# Side-chain swaps in an antibody against a Vibrio protein

The target is a phosphopantetheine attachment site domain protein from Vibrio.

Target sequence: MEERLLAIWMDVSQLDNIDRDMTVFELGLDSIKVIDISEQIYKEMKIRLEWEEFNVISTFNDTLSLLNEKKALLENA

Starting antibody Fv, numbered sequentially along its heavy (H:) and light (L:) chains: VH: QVQLVQSGAEVKKPGASVKVSCKASGYIIGDYYTNWVRQAPGQGLEWMGEISRYDRWTYYDEKFQGRVTMTRDTSISTAYMELSRLRSDDTAVYYCARSDFGTPENKYYWGQGTTVTVSS VL: DIQMTQSPSFLSASVGDRVTITCRASQSVISYLAWYQQKPEKAPKRLIYKISTLDSGVPSRFSGSGSGTEFTLTISSLQPEDFATYYCQQYITPPETFGQGTKLEIK

Every gain, loss and unchanged result below, like every structure, is computed rather than measured.

## Trial 1

What does H:Phe101Tyr do in CDR-H3?

The swap is computed to be neutral, so the starting design remains the baseline, the best design so far. H:Phe101 rests against target Tyr42 and Arg48, while tyrosine keeps only the Arg48 contact. Its added hydroxyl finds no hydrogen-bond partner on the target.

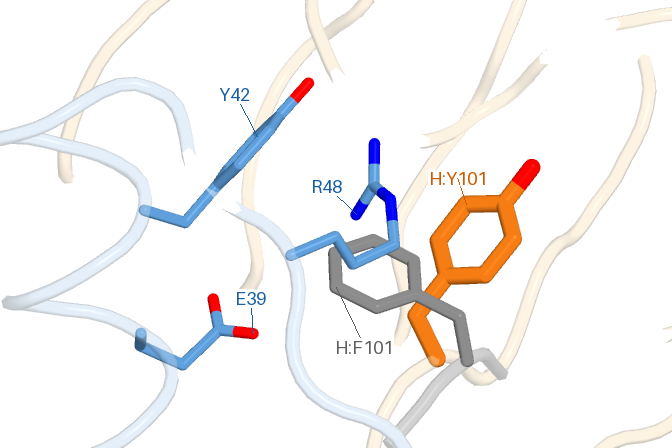
H:Phe101Tyr, with the old side chain in gray, the new one in orange, and target Glu39, Tyr42 and Arg48 in blue. Throughout, dashed lines are the polar contacts of just the one model drawn; the text follows the consensus of the predictions, so the two can differ.

## Trial 2

How does H:Thr103Ile, also in CDR-H3, fare?

Predicted affinity stays about the same, and the baseline stands. Both side chains lie against target Ile35, and elsewhere L:Tyr91 picks up a contact with target Arg48. Isoleucine is a natural match for a nonpolar neighbor, but threonine's methyl group may already supply what this spot needs.

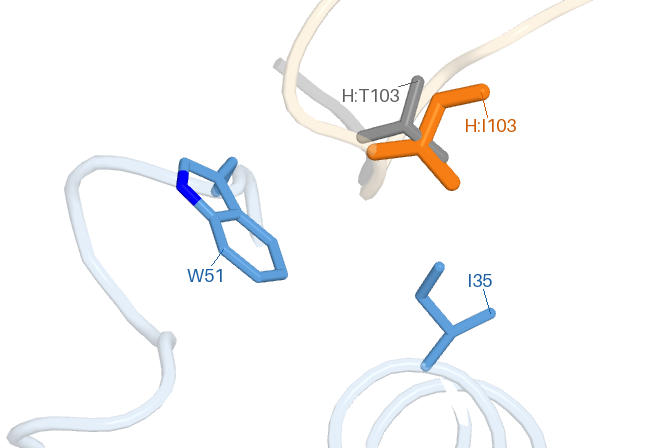
H:Thr103Ile beside target Ile35 and Trp51.

## Trial 3

What follows from H:Trp57Phe in CDR-H2?

The modelled interface improves, and the swap enters the baseline. Tryptophan lies against target Glu39, Tyr42 and Lys43, whereas phenylalanine keeps Tyr42 and Lys43. The smaller ring may fit more comfortably against the tyrosine ring and the lysine's hydrocarbon stem, though no new contact explains the gain.

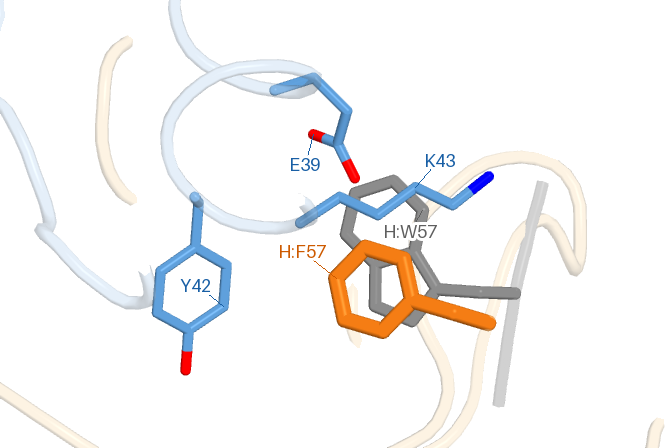
H:Trp57Phe with target Glu39, Tyr42 and Lys43.

## Trial 4

What is the effect of L:Thr93Ile in CDR-L3?

It is expected neither to help nor to hurt, so threonine stays. L:Thr93 only grazes target Lys46 in this baseline, while isoleucine settles against target Leu74. L:Ile30 also reaches Leu74, but L:Pro94 loses its contact with Lys46, so the changes may simply cancel.

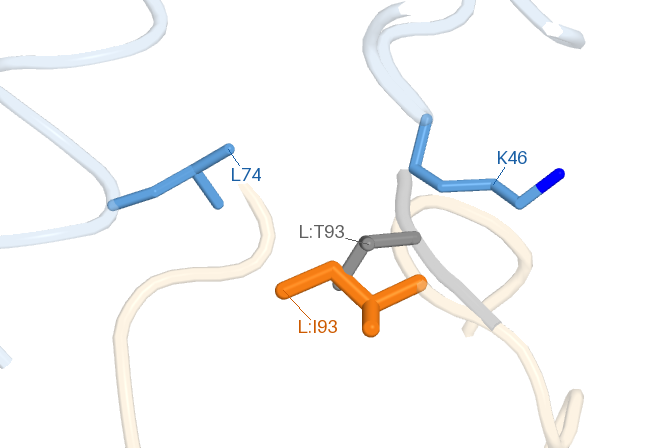
L:Thr93Ile near target Lys46 and Leu74.

## Trial 5

How does the design respond to H:Arg53Asn in CDR-H2?

The result is a predicted loss, and the baseline is kept. H:Arg53 leans on target Ile35 and forms a salt bridge with target Glu39. The variant cannot be placed reliably on the target, so its contacts are unknown. A short, neutral asparagine cannot form that salt bridge, which is a plausible cause.

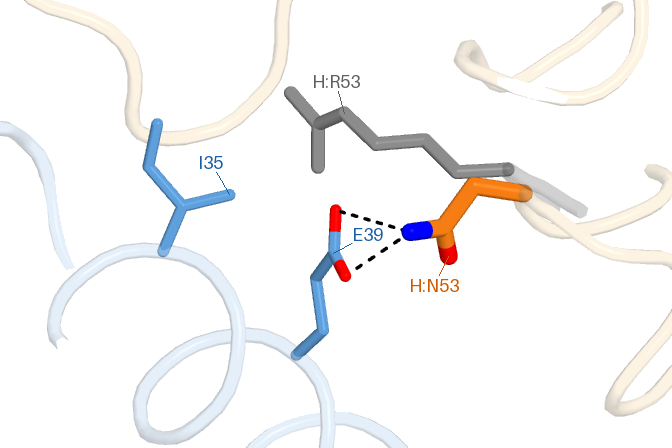
H:Arg53Asn alongside target Ile35 and Glu39.

## Trial 6

What happens with H:Arg56Lys in the same loop?

The modelled interface holds level, and arginine is retained. Either residue forms a salt bridge with target Asp36. This suggests that a positive charge on a long side chain matters more here than which group carries it.

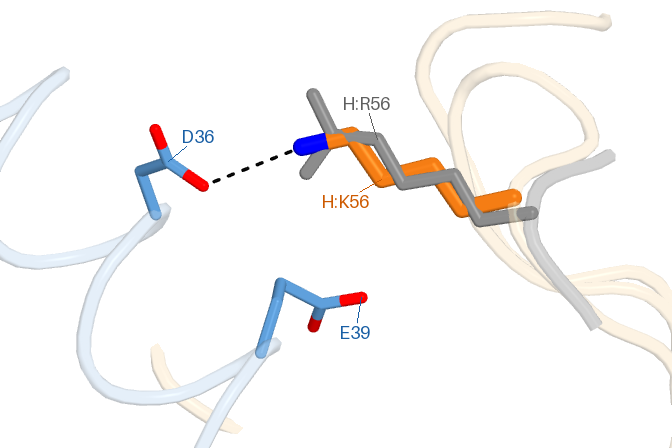
H:Arg56Lys with target Asp36 and Glu39.

## Trial 7

What comes of pairing H:Gly102Ser in CDR-H3 with L:Thr93Gln in CDR-L3?

Together they are expected to reduce affinity, and neither is carried forward. In the baseline, H:Gly102 skims target Ile35, Leu49 and Trp51, and L:Thr93 lightly brushes target Lys46. The variant's modelled arrangement is too uncertain to read. Serine might sit poorly among those nonpolar neighbors, but the loss cannot be assigned to either swap.

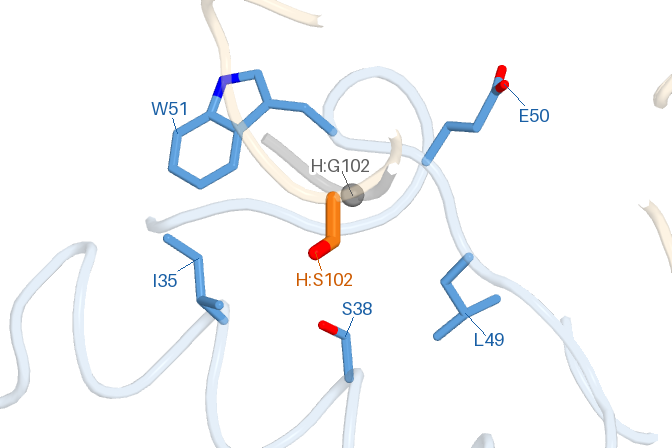
H:Gly102Ser among target Ile35, Ser38, Leu49, Glu50 and Trp51.

## Trial 8

How do H:Phe57Asn in CDR-H2 and L:Tyr32Lys in CDR-L1 fare together?

The modelled interface deteriorates sharply, and both are dropped. H:Phe57 normally covers target Tyr42 and Lys43. L:Tyr32 nestles against target Arg48, Glu50 and Lys70, and hydrogen-bonds to Glu53, Lys70 and the backbone of Arg48 and Glu50.

No dependable structure emerges for the variant. Replacing well-seated aromatic rings with flexible polar side chains probably sacrifices much of this fit, although each swap's share is unknown.

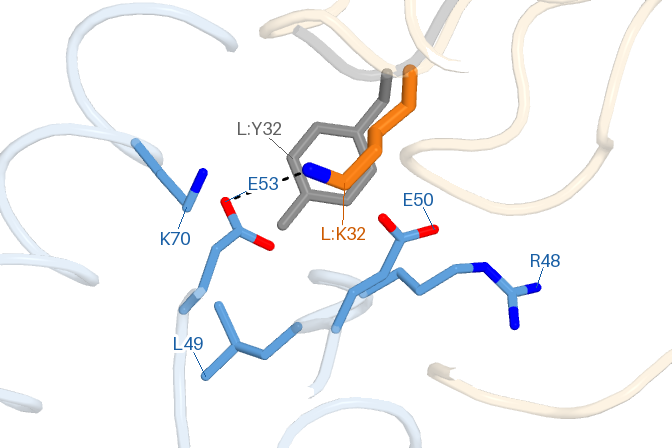
L:Tyr32Lys with target Arg48, Leu49, Glu50, Glu53 and Lys70.

## Trial 9

What does L:Gln27Ser do in CDR-L1?

No appreciable change in affinity is predicted, so the baseline stays. Glutamine hydrogen-bonds to the backbone of target Leu74 and touches target Ala77. The shorter serine keeps only the Ala77 contact, and L:Pro94 comes away from target Lys46. The hydrogen bond near the end of the target chain seems to contribute little.

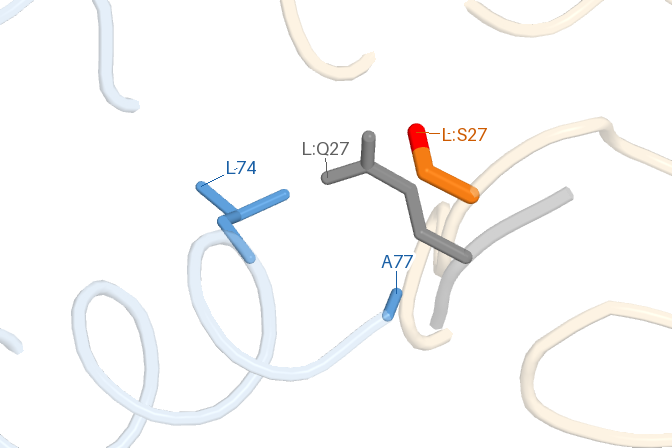
L:Gln27Ser near target Leu74 and Ala77.

## Trial 10

What results from combining H:Phe101Tyr in CDR-H3 with L:Glu96Leu in CDR-L3?

The pair is computed to be favorable, and both swaps join the baseline. H:Phe101 lies against target Arg48 and Glu50, and tyrosine keeps the Arg48 contact. The salt bridge from L:Glu96 to Arg48 disappears, leaving a leucine that only brushes Arg48 and target Tyr42. Meanwhile, the backbone of L:Ile92 gains a hydrogen bond with the backbone of Arg48.

Burying a charged group carries a cost, and Arg48 has another acidic partner in H:Glu50, so L:Glu96 may be dispensable. The tyrosine swap is neutral in Trial 1, but that baseline differs and leucine is not tested alone, so the credit belongs to the pair.

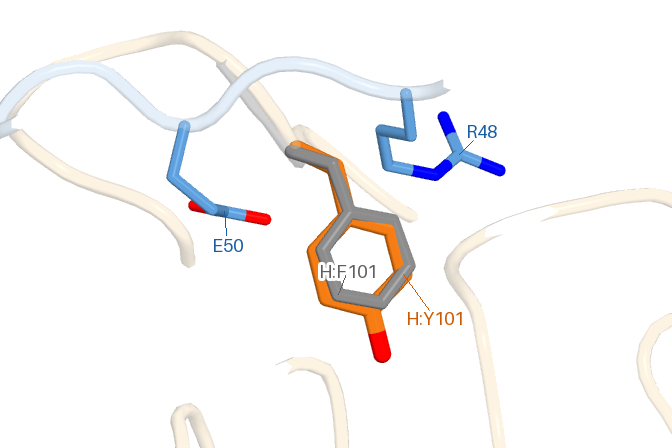
H:Phe101Tyr beside target Arg48 and Glu50.

## Trial 11

How does H:Gly102Lys in CDR-H3 turn out?

This swap is expected to hurt, and glycine stays. Glycine makes only glancing contact with target Ile35, Leu49, Glu50 and Trp51. Lysine adds an equally faint touch on target Ser38 and forms no salt bridge with Glu50. Elsewhere, H:Thr103 leaves Ile35, and the H:Arg53 backbone loses its hydrogen bond to target Glu39. An unpaired charge in partly nonpolar surroundings may be the problem.

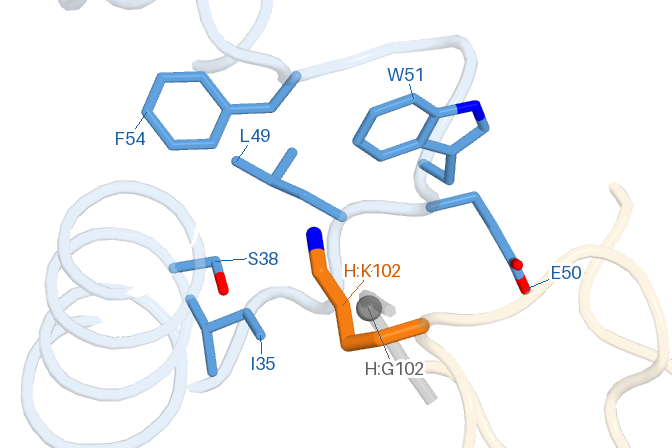
H:Gly102Lys among target Ile35, Ser38, Leu49, Glu50, Trp51 and Phe54.

## Trial 12

What follows from L:Thr93Asp in CDR-L3?

There is a large predicted loss, and the baseline is unchanged. In this baseline, threonine hydrogen-bonds to the backbone of target Lys46, which aspartate hardly reaches. H:Tyr33 also comes off target Tyr42, and hydrogen bonds vanish between the H:Arg53 backbone and target Glu39, and between L:Gln27 and the target Leu74 backbone.

Isoleucine, whose side chain cannot hydrogen-bond, is tolerated in Trial 4. The negative charge is therefore a likelier cause than the missing hydroxyl alone.

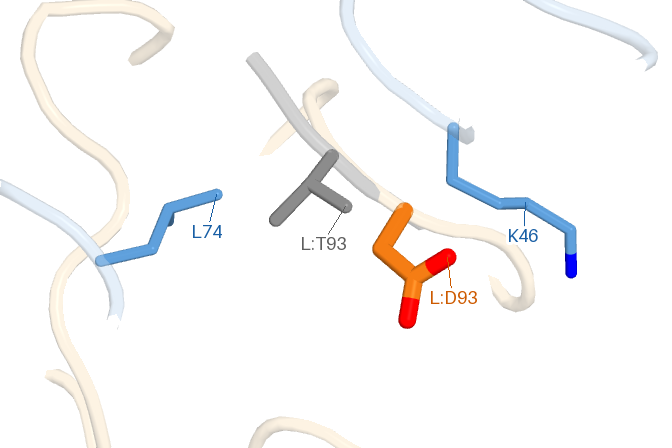
L:Thr93Asp with target Lys46 and Leu74.

## Trial 13

What is the effect of H:Gly102Met in CDR-H3?

The computed effect is neutral, and the swap is not adopted. Where glycine merely skims the surface, methionine rests on target Ser38 and Glu50, and H:Tyr101 gains a backbone-to-backbone hydrogen bond with target Trp51. H:Thr103 and H:Arg53 lose the same contacts as in Trial 11. A long side chain evidently can fit, and methionine may repay the disturbance with contacts that lysine does not achieve.

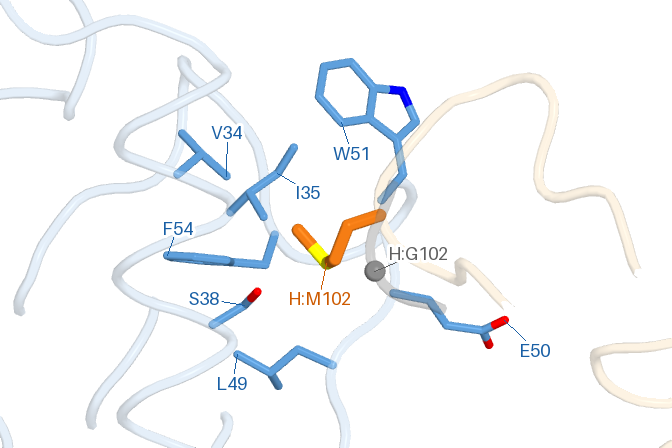
H:Gly102Met among target Val34, Ile35, Ser38, Leu49, Glu50, Trp51 and Phe54.

## Trial 14

How does the design respond to L:Ile30Tyr in CDR-L1?

The swap is expected to enhance affinity greatly, and it becomes part of the baseline. Isoleucine sits against target Lys70 and Leu73. Tyrosine keeps both, extends to target Glu69 and hydrogen-bonds to its backbone. L:Ile92 also closes onto Lys70 and Leu73, and the H:Gly102 backbone gains a hydrogen bond to target Glu50.

The H:Tyr33, H:Arg53 and L:Gln27 contacts lost in Trial 12 disappear here too, so they alone do not decide an outcome. The likely advantage is a broad ring that covers more of the target helix while its hydroxyl anchors to the backbone.

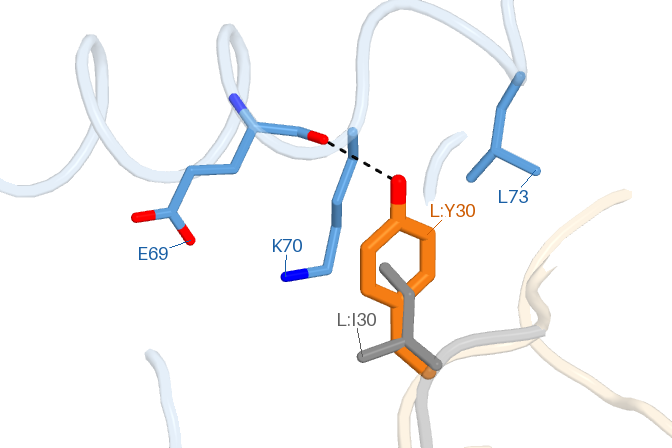
L:Ile30Tyr beside target Glu69, Lys70 and Leu73.

## Trial 15

What happens when H:Tyr101Phe restores the original CDR-H3 residue?

The modelled interface deteriorates, so tyrosine is kept. Tyrosine contacts target Arg48 and Glu50, while phenylalanine holds only Arg48. Added contacts elsewhere, from H:Tyr33 to target Tyr42, L:Tyr32 to target Lys70 and L:Tyr91 to Arg48, do not compensate.

This trial isolates the hydroxyl, which may help by extending the side chain toward Glu50. The same difference is neutral in Trial 1, so its value appears to depend on the surrounding design.

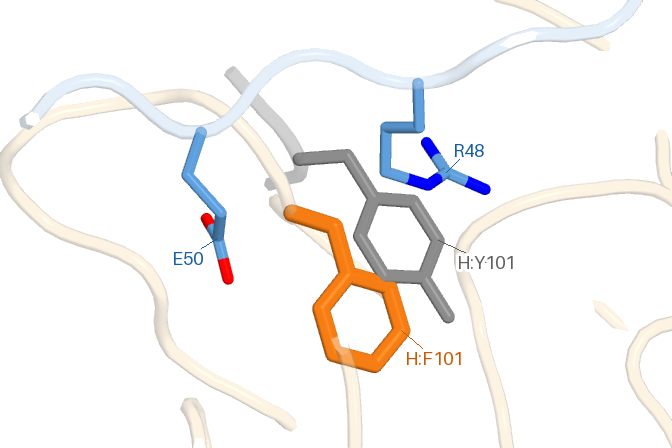
H:Tyr101Phe with target Arg48 and Glu50.

## Trial 16

How does L:Gln27Asn in CDR-L1 fare?

It is computed to be unfavorable, and glutamine remains. Glutamine now rests on target Asn76, whereas the shorter asparagine hydrogen-bonds to the backbone of target Leu74. L:Ser28 gains contact with target Leu73, and L:Tyr32 gains a hydrogen bond to target Lys70, but L:Ile92 shifts from Lys70 and Leu73 to Leu74.

That shift may outweigh the new bonds. Shortening alone is a weak explanation, since serine is tolerated on an earlier baseline.

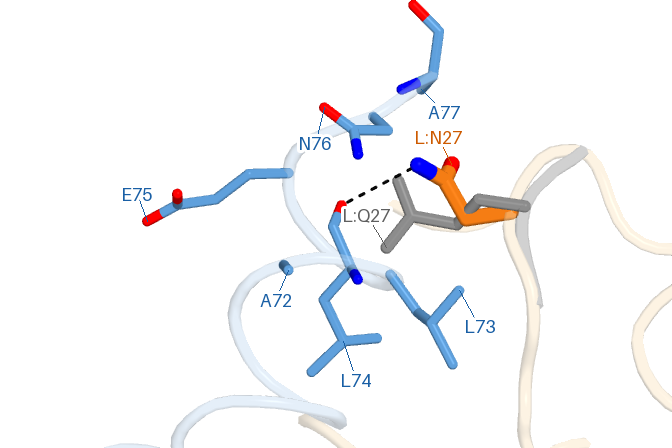
L:Gln27Asn near the target stretch from Ala72 to Ala77.

## The resulting design

The best design is the baseline set in Trial 14, carrying H:Trp57Phe, H:Phe101Tyr, L:Ile30Tyr and L:Glu96Leu. It shows a large predicted gain over the start, and its interface is modelled with confidence.

Final sequence: VH: QVQLVQSGAEVKKPGASVKVSCKASGYIIGDYYTNWVRQAPGQGLEWMGEISRYDRFTYYDEKFQGRVTMTRDTSISTAYMELSRLRSDDTAVYYCARSDYGTPENKYYWGQGTTVTVSS VL: DIQMTQSPSFLSASVGDRVTITCRASQSVYSYLAWYQQKPEKAPKRLIYKISTLDSGVPSRFSGSGSGTEFTLTISSLQPEDFATYYCQQYITPPLTFGQGTKLEIK

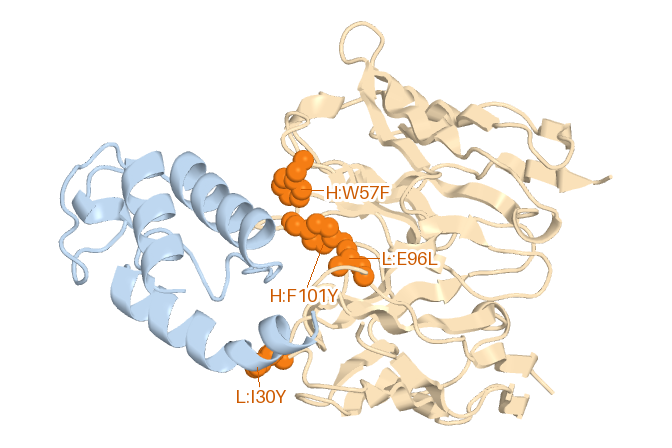
The whole final complex, with the target in pale blue, the binder in pale orange and the side chains that differ from the start as orange spheres.

## What this target wants from a binder

The predictions favor aromatic rings laid against the target's long side chains. These are tyrosine at L:30 on the helix bearing Glu69, Lys70 and Leu73, tyrosines at L:32 and H:101 on the loop bearing Arg48 and Glu50, and phenylalanine at H:57 on Tyr42 and Lys43.

They also favor positive charges at H:53 and H:56, facing target Glu39 and Asp36, with lysine serving about as well as arginine at H:56. Around target Arg48, the best model has a salt bridge from H:Glu50 and backbone hydrogen bonds from L:Tyr91 and L:Ile92, though these positions are untested. Leucine at L:96 is favored in company with H:Tyr101. Threonine or isoleucine suits L:93, and glycine or methionine suits H:102.

The predictions argue most strongly against aspartate at L:93 and against replacing the H:57 and L:32 rings together with asparagine and lysine. They also disfavor lysine at H:102, asparagine at H:53 or L:27, the pairing of H:Ser102 with L:Gln93, and removal of the H:Tyr101 hydroxyl from the final design.